# Shaping a nanobody against a halobacterial output domain

The target was a halobacterial output domain-containing protein from Natrialbaceae.

Target sequence: MSKTARERLTPIDGAEDRPVYVDDREETYHTWYDTAAYEPVSTALVVAVASIRGVDVEDLERVSRYVDPDALNALVRHWDERDEREGRGRRTISFPFGGCAVTVYADGEIVIDPT

Starting nanobody, numbered sequentially along the chain: QVQLVESGGALVQPGGSLRLSCAASGFISSISIMRWYRQAPGKEREWVAAIKRRTGSTTYEDSVKGRFTISRDDARNTVYLQMNSLKPEDTAVYYCAARLLPVGNTVVIWDDPDHWGQGTQVTVSS

The predicted pose of the binder on its target:
């Protein structure tokens, strides 16, 4: 899938360590993880939610209250290996965290809905 | 699984009005965002409007602001697109789409969180 549709996204302030963008059309926040990078997806989403909420990571509840972070990281790694072969970038896992609905896409996108 | 069925497309004169309907059935409690897209012949599908189910918040593509209104009837599980002051440029197949999110404190895996209807044709010409 082309990533040109992301042109409509606006970066949020103060997210220098992990860029986070807002989509004004759906009132959602977006960030991306790269499985080639060392950082686990569970860490990426925690940092992003903290930035969106304007709090330090330590002020959030633990993600393990909602999803096993080791299982999440393993699932995403498994999807990444298969996506490169099969092109299935739309499969997702969704769960609540930090007062938001978090959706992790197999194509590397994390979408956070602060409802 | 969710099923979406659009209706209300028709041929109208410039300046006319139509109301499109999108009826949802199936596991509708997981629907978080309802959207309208349109696709004119030979062009890419473009986003038109969205409504968040819980808050009722609405957003619109710039070219339709002030002319189109998205709304919902929760009792009928139906979303509407009221289209006024129609122009030939509005000619397209209109699609309803829904995004699913988990209900409550659940973890859900989706093969595809986006669901689409079959489309309804709107033609604006004299």
């Amino acid at each position: 899938m082309s990533k040109t549709a992301r042109e409509r996204l606006t970066p949020i302030d103060g997210a220098e360590d992990r860029p986070v963008y807002v989509d004004d059309r759906e009132e959602t926040y977006h960030t991306w993880y790269d499985t080639a990078a060392y950082e686990p997806v569970s860490t990426a989403l925690v940092v992003a939610v903290a930035s969106i909420r304007g709090v330090d990571v330590e002020d959030l509840e633990r993600v393990s209250r909602y999803v096993d972070p080791d299982a999440l990281n393993a699932l995403v790694r498994h999807w990444d290996e298969r996506d490169e072969r099969e092109g299935r970038g739309r499969r997702t896992i969704s769960f609540p965290f930090g007062g938001c609905a978090v959706t992790v896409y197999a194509d590397g996108e994390i979408v956070i809905d602060p409802t | 699984q969710v099923q979406l069925v659009e209706s209300g497309g028709a041929l109208v004169q410039p300046g006319g009005s139509l109301r499109l309907s999108c009826a949802a059935s199936g596991f509708i409690s997981s629907i978080s965002i309802m959207r309208w897209y349109r696709q004119a012949p030979g062009k890419e599908r473009e986003w038109v409007a969205a409504i968040k189910r819980r808050t009722g918040s609405t957003t619109y593509e710039d070219s339709v602001k002030g002319r189109f209104t998205i709304s919902r009837d929760d009792a009928r599980n139906t979303v509407y697109l009221q289209m006024n002051s129609l122009k030939p440029e509005d000619t397209a197949v209109y699609y309803c789409a829904a995004r699913l999110l988990p209900v409550g404190n659940t973890v859900v895996i989706w093969d595809d969180p986006d669901h689409w209807g079959q489309g309804t044709q709107v033609t604006v010409s004299s």

All structures and outcomes here were predicted by computation, and none was measured.

## Round 1: L101G/D111N

In the binder's CDR3, Leu101 lay against target Ala101 and Asp113, while Asp111 made a salt bridge and a backbone hydrogen bond with target Arg91. L101G/D111N was predicted to be favorable, and the variant became the template for further replacements.

Asn111 kept only the backbone bond. Gly101 merely grazed target Ser94, but neighboring Pro102 now reached target Ala101. Removing bulk may have let the loop settle, although neither replacement was tested alone.

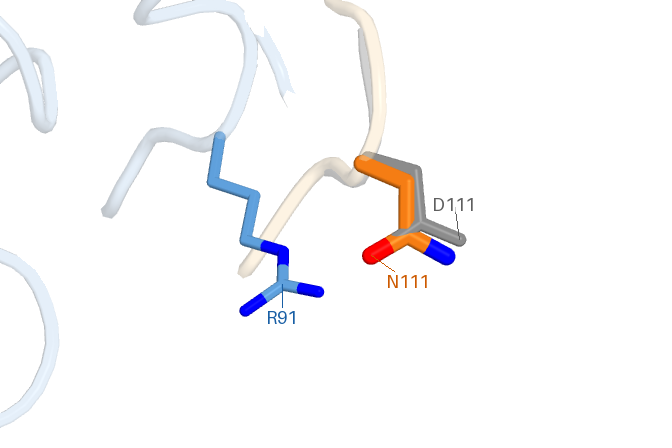
D111N beside target Arg91, with the old side chain gray, the new one orange and the target blue. Each close-up shows one of several predicted models, with close polar atoms joined by dashes; the text follows the consensus of the predictions, so the two can differ.

## Round 2: G101Y

G101Y put an aromatic ring where the binder's glycine had brushed target Ser94. With it introduced, predicted binding weakened greatly. No reliable pose emerged, suggesting that there was too little room for tyrosine.

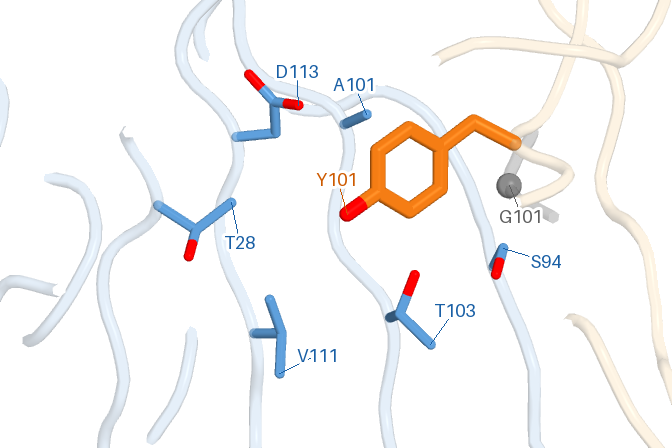
G101Y with target Ser94, Ala101, Thr103 and Asp113.

## Round 3: R54Y/W110S

Binder Arg54, in CDR2, hydrogen-bonded to the backbone of target Thr115, and binder Trp110 paired backbones with target Thr92. Against the template, the computed outcome of R54Y/W110S was strongly negative.

Ser110 kept the pairing, but Tyr54 found no stable contact, the pose shifted, and binder Asn111 lost its backbone bond to target Arg91. Either original side chain might have steadied the binder's orientation.

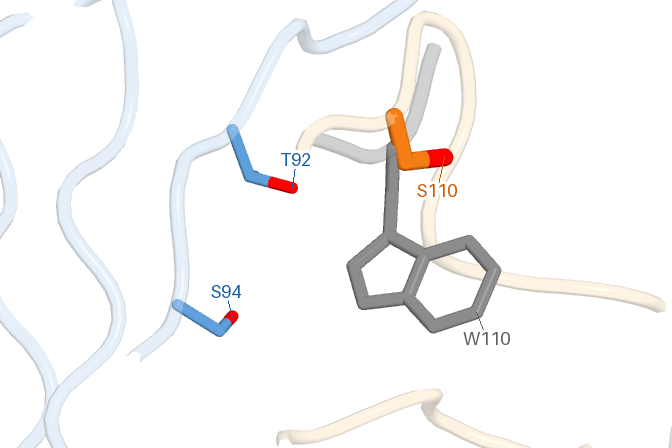
W110S with target Thr92 and Ser94.

## Round 4: V107P

Binder Val107, in CDR3, rested on target Val67 and Ile93. V107P was predicted to enhance affinity and was carried forward.

Proline kept both hydrophobic contacts, and binder Asn105 gained one with target Tyr66. Because proline restricts backbone rotation, it probably held the loop in a shape suited to this surface.

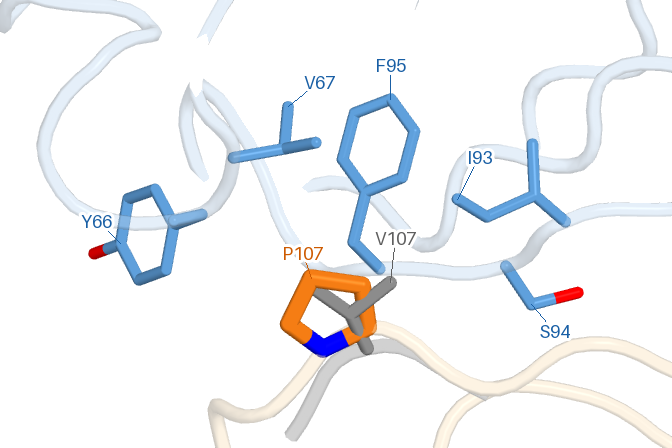
V107P with target Tyr66, Val67 and Ile93.

## Round 5: R99Y

Binder Arg99, early in CDR3, only skimmed target Thr28, Tyr105 and Val111. In the model, R99Y left the nanobody far worse at binding, without a dependable pose.

Such light contacts did not explain the loss. Arg99 had formed a salt bridge with target Glu26 in the starting complex, however, so its charge may have mattered.

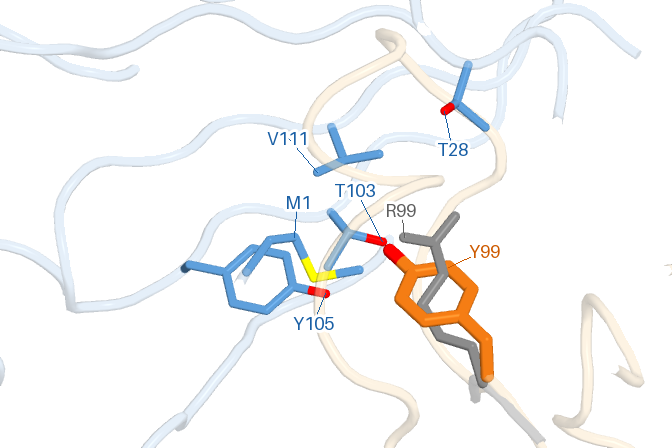
R99Y overlaid on the template's pose, with target Thr28, Tyr105 and Val111.

## Round 6: S57N/I109G

Binder Ser57, in CDR2, lightly touched target Glu27, while binder Ile109 nestled against target Leu75 and Ile93. The prediction for S57N/I109G was highly unfavorable.

The variant could not be placed with confidence. Glycine plausibly removed a hydrophobic anchor and loosened CDR3, though Asn57 may have contributed.

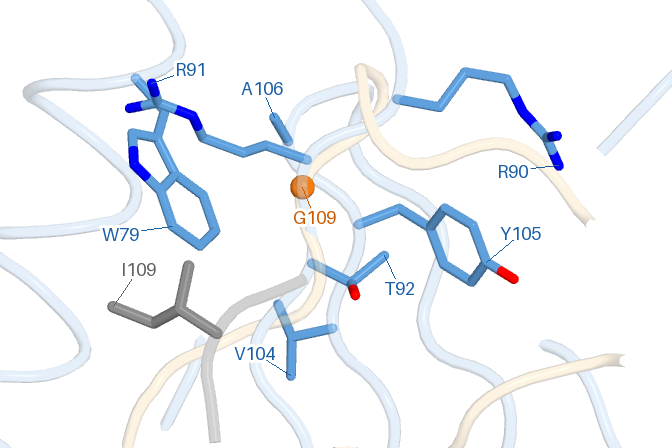
I109G overlaid on the template's pose, with target Trp79, Arg91 and Thr92.

## Round 7: K52R

Binder Lys52, in CDR2, hydrogen-bonded to target Thr115 and the backbones of Glu26 and Glu27, and formed a salt bridge with target Asp113. When K52R was introduced, modelled binding weakened sharply.

Arginine kept the salt bridge and the Glu26 bond but lost the other two hydrogen bonds. Despite carrying the same charge, its broad guanidinium group apparently fitted less well than lysine's compact amine.

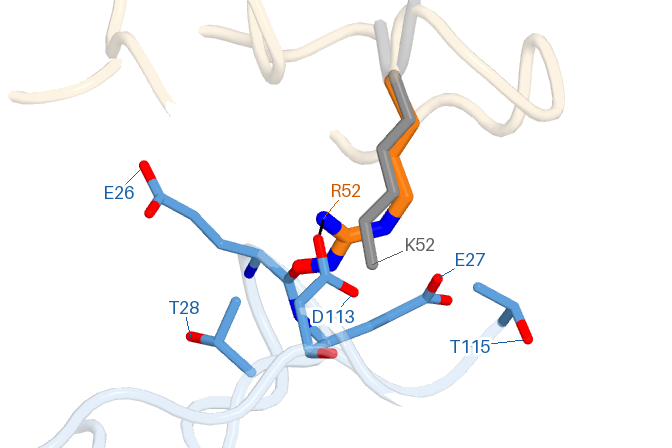
K52R with target Glu26, Glu27, Asp113 and Thr115.

## Round 8: P102M/D114Q

In CDR3, Pro102 contacted target Ser94, Phe95 and Ala101, and Asp114 formed a salt bridge with target Arg90. The computed effect of P102M/D114Q on binding was strongly negative.

Met102 added a contact with target Pro96, whereas Gln114 had no lasting partner. The lost charge pair was a plausible cause, but a cost from flexible methionine could not be excluded.

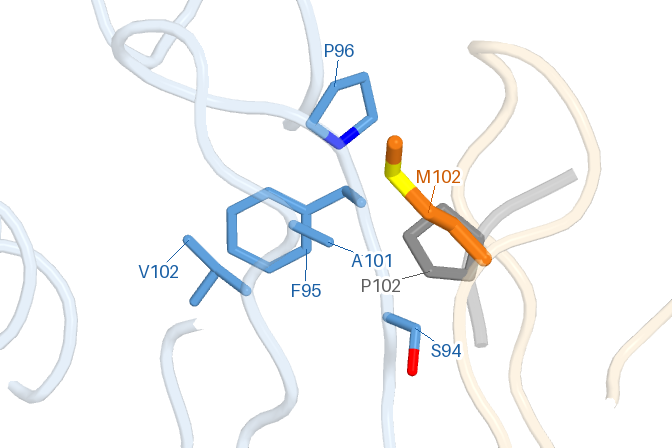
P102M with target Ser94, Phe95, Pro96 and Ala101.

## Round 9: G101H/N111D

Binder Gly101 scarcely met target Ser94, and binder Asn111 hydrogen-bonded to target Arg91. Compared with the template, G101H/N111D was predicted to reduce affinity greatly.

His101 pressed against target Ser94, Phe95 and Ala101 and bonded to the backbone of target Val102. Asp111 traded its hydrogen bonds for a salt bridge. Given round 2, bulk at position 101 was the likelier problem, despite the added contacts.

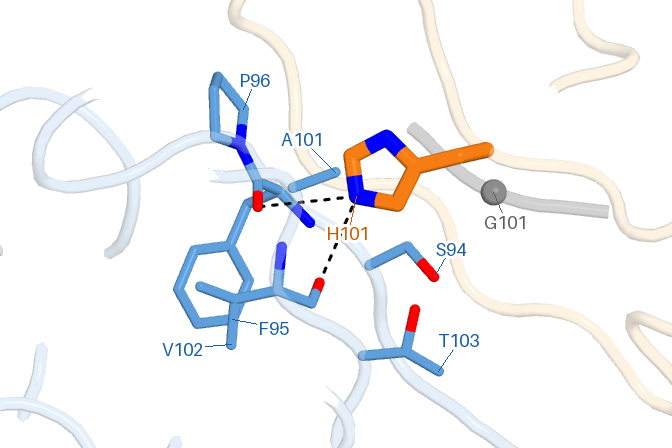
G101H with target Ser94, Phe95, Ala101 and Val102.

## Round 10: R54G/P107V

Binder Arg54 bonded to the backbone of target Thr115, and binder Pro107 sat on target Val67 and Ile93. In the model, R54G/P107V appeared to leave the nanobody worse at binding.

Gly54 made no consistent contact, while Val107 touched the same residues as proline. Undoing the gain of round 4 could account for the decline, leaving the role of R54G uncertain.

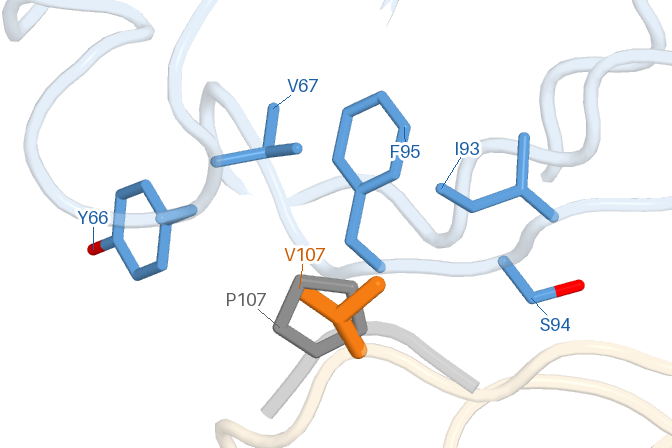
P107V with target Tyr66, Val67 and Ile93.

## Round 11: R99Y/G104M

In CDR3, Arg99 had glancing contacts with target Thr28, Tyr105 and Val111, and Gly104 had one with target Pro96. R99Y/G104M was computed to be very unfavorable.

No convincing pose was found. R99Y alone had done the same, so little could be inferred about methionine.

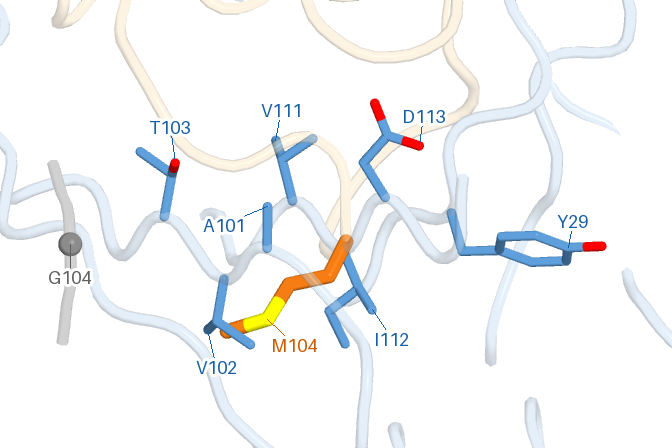
G104M overlaid on the template's pose, with target Ala101, Thr103 and Asp113.

## Round 12: N111D/P113N

Binder Asn111 hydrogen-bonded to target Arg91, and binder Pro113 leaned on target Arg90, Thr92 and Tyr105. With N111D/P113N introduced, predicted binding stayed about the same, and the template was kept.

Asp111 formed a salt bridge with target Arg91, and Asn113 hydrogen-bonded to target Tyr105. These polar gains may have balanced the lost backbone bond and packing.

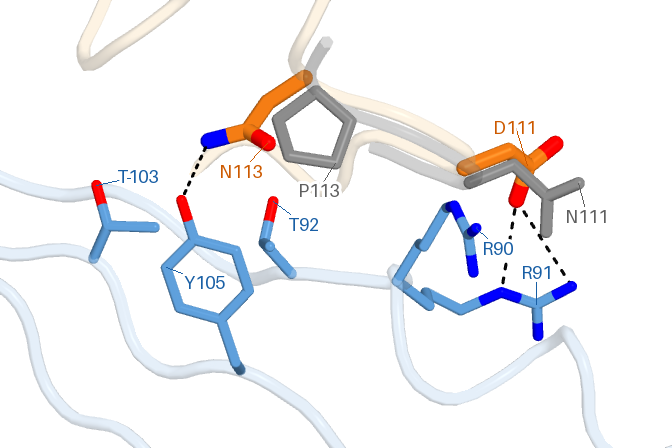
N111D/P113N with target Arg90, Arg91, Thr92 and Tyr105.

## Round 13: R54G/P102I

Binder Arg54 still held the backbone of target Thr115, and binder Pro102 touched target Ser94, Phe95 and Ala101. The computed outcome of R54G/P102I was positive for binding, and both replacements entered the template.

Gly54 gave up the hydrogen bond, while Ile102 extended the packing to target Pro96. A branched hydrophobic side chain probably suited this largely nonpolar patch. Its effect was not isolated, however, and methionine had reached the same residues in round 8.

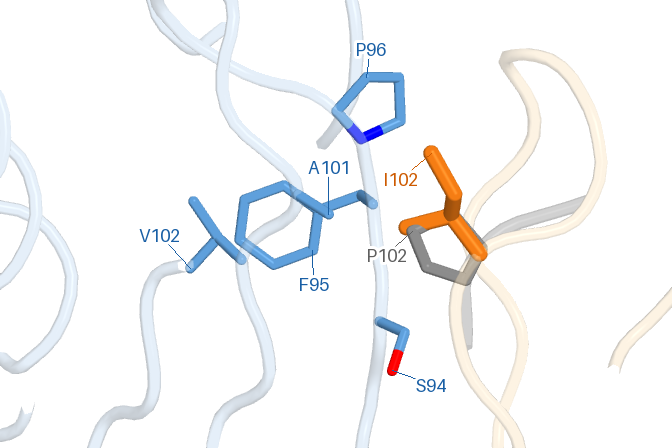
P102I with target Ser94, Phe95, Pro96 and Ala101.

## Round 14: K52R

In the new template, Lys52 engaged target Asp113 and the backbones of target Glu26 and Glu27. K52R was predicted to reduce affinity.

Arginine added a salt bridge to Glu27 but again lost the bond to its backbone, suggesting that geometry mattered more than another charge pair.

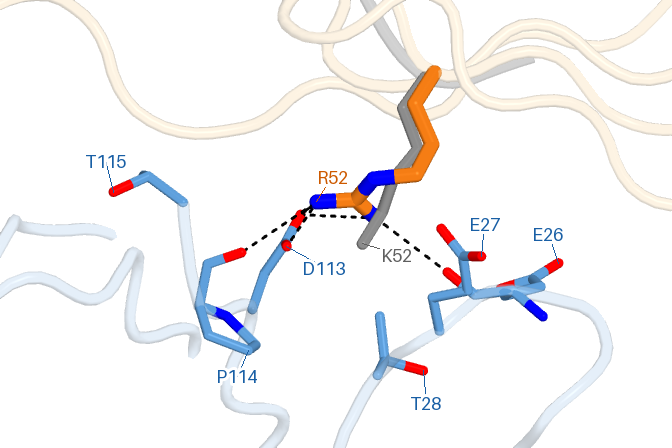
K52R with target Glu26, Glu27 and Asp113.

## Round 15: V108P

Binder Val108 lay against target Ser94 and shared a backbone hydrogen bond with it. V108P left the modelled nanobody far worse at binding, with no trustworthy pose.

Proline lacks an amide hydrogen, so it probably broke the strand-like pairing, only one residue from where it had helped.

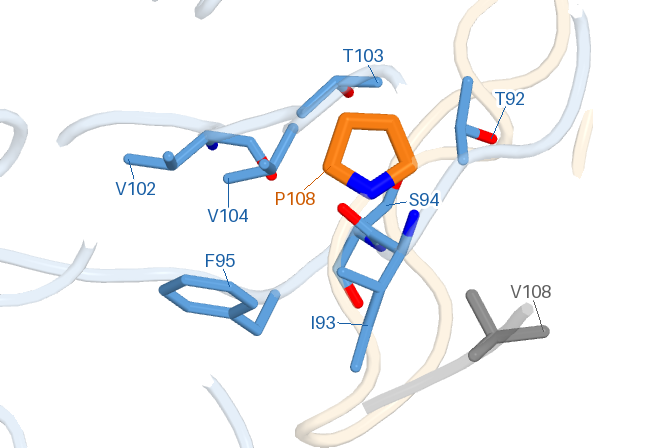
V108P overlaid on the template's pose, with target Thr92, Ile93 and Ser94.

## Round 16: G101F/I102P

Binder Gly101 just reached target Ser94, while binder Ile102 covered target Ser94, Phe95, Pro96 and Ala101. G101F/I102P was predicted to be strongly unfavorable.

Phe101 took over that patch, leaving Pro102 with only Ser94. The ring seemingly displaced its neighbor, in keeping with the poor showing of other large residues at 101, though losing isoleucine may also have counted.

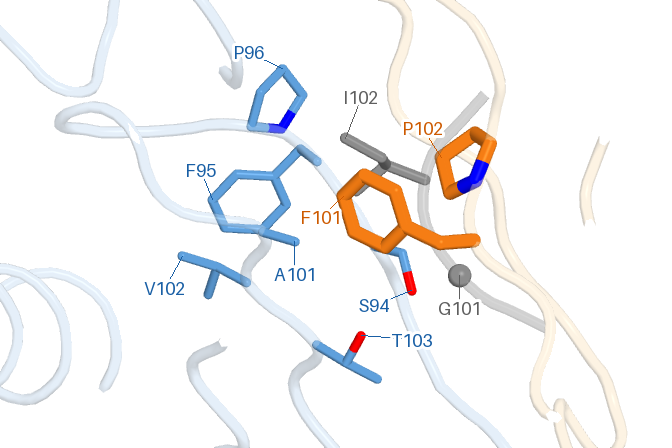
G101F/I102P with target Ser94, Phe95, Pro96 and Ala101.

## Round 17: I33R/A50E

Binder Ile33, in CDR1, rested on target Glu26, and Ala50, in CDR2, grazed target Arg25. With I33R/A50E introduced, expected binding stayed about the same, and the pair was not adopted.

Arg33 formed salt bridges with target Glu26 and Asp113. Binder Lys52 lost its backbone bonds and switched its salt bridge from target Asp113 to Glu27, while Glu50 brought a like charge near target Glu26. Gains and losses probably cancelled.

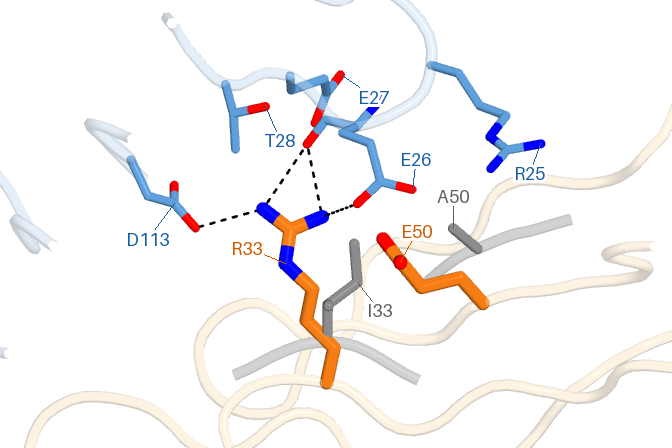
I33R/A50E with target Arg25, Glu26, Glu27 and Asp113.

## What the target wanted from a binder

The best design carried R54G/L101G/P102I/V107P/D111N. It was predicted to bind far better than the starting nanobody, with a confidently modelled interface.

Final sequence: QVQLVESGGALVQPGGSLRLSCAASGFISSISIMRWYRQAPGKEREWVAAIKRGTGSTTYEDSVKGRFTISRDDARNTVYLQMNSLKPEDTAVYYCAARLGIVGNTPVIWNDPDHWGQGTQVTVSS

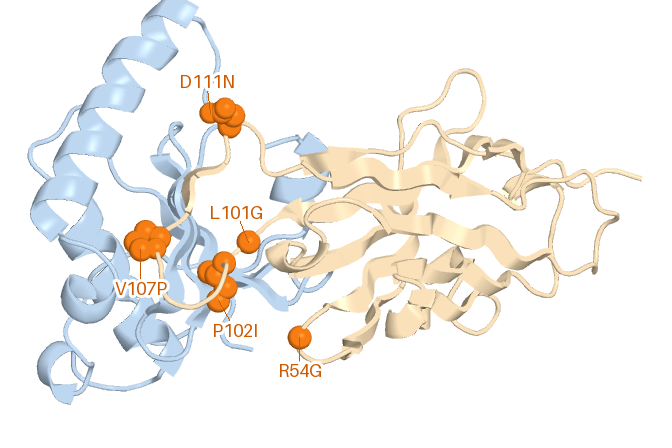
The final complex, with the target pale blue, the binder pale orange and side chains that differ from the start as orange spheres.

The predictions favored a CDR3 that paired with the target's Thr92–Ser94 strand through the backbones of binder residues 108 and 110. Around that pairing, they favored glycine at 101, proline at 107 and, less certainly, hydrophobic isoleucines at 102 and 109.

Complementary charges flanked this core. Binder Arg35, Lys52 and Arg99 faced the acidic patch of target Glu26 and Asp113, while binder Asp112 and Asp114 met target Arg90.

In the binder, the predictions argued against bulk at 101, proline at 108, tyrosine at 99 and arginine at 52. Removing Ile109, Trp110 or Asp114 also looked risky, although each was replaced only as part of a pair.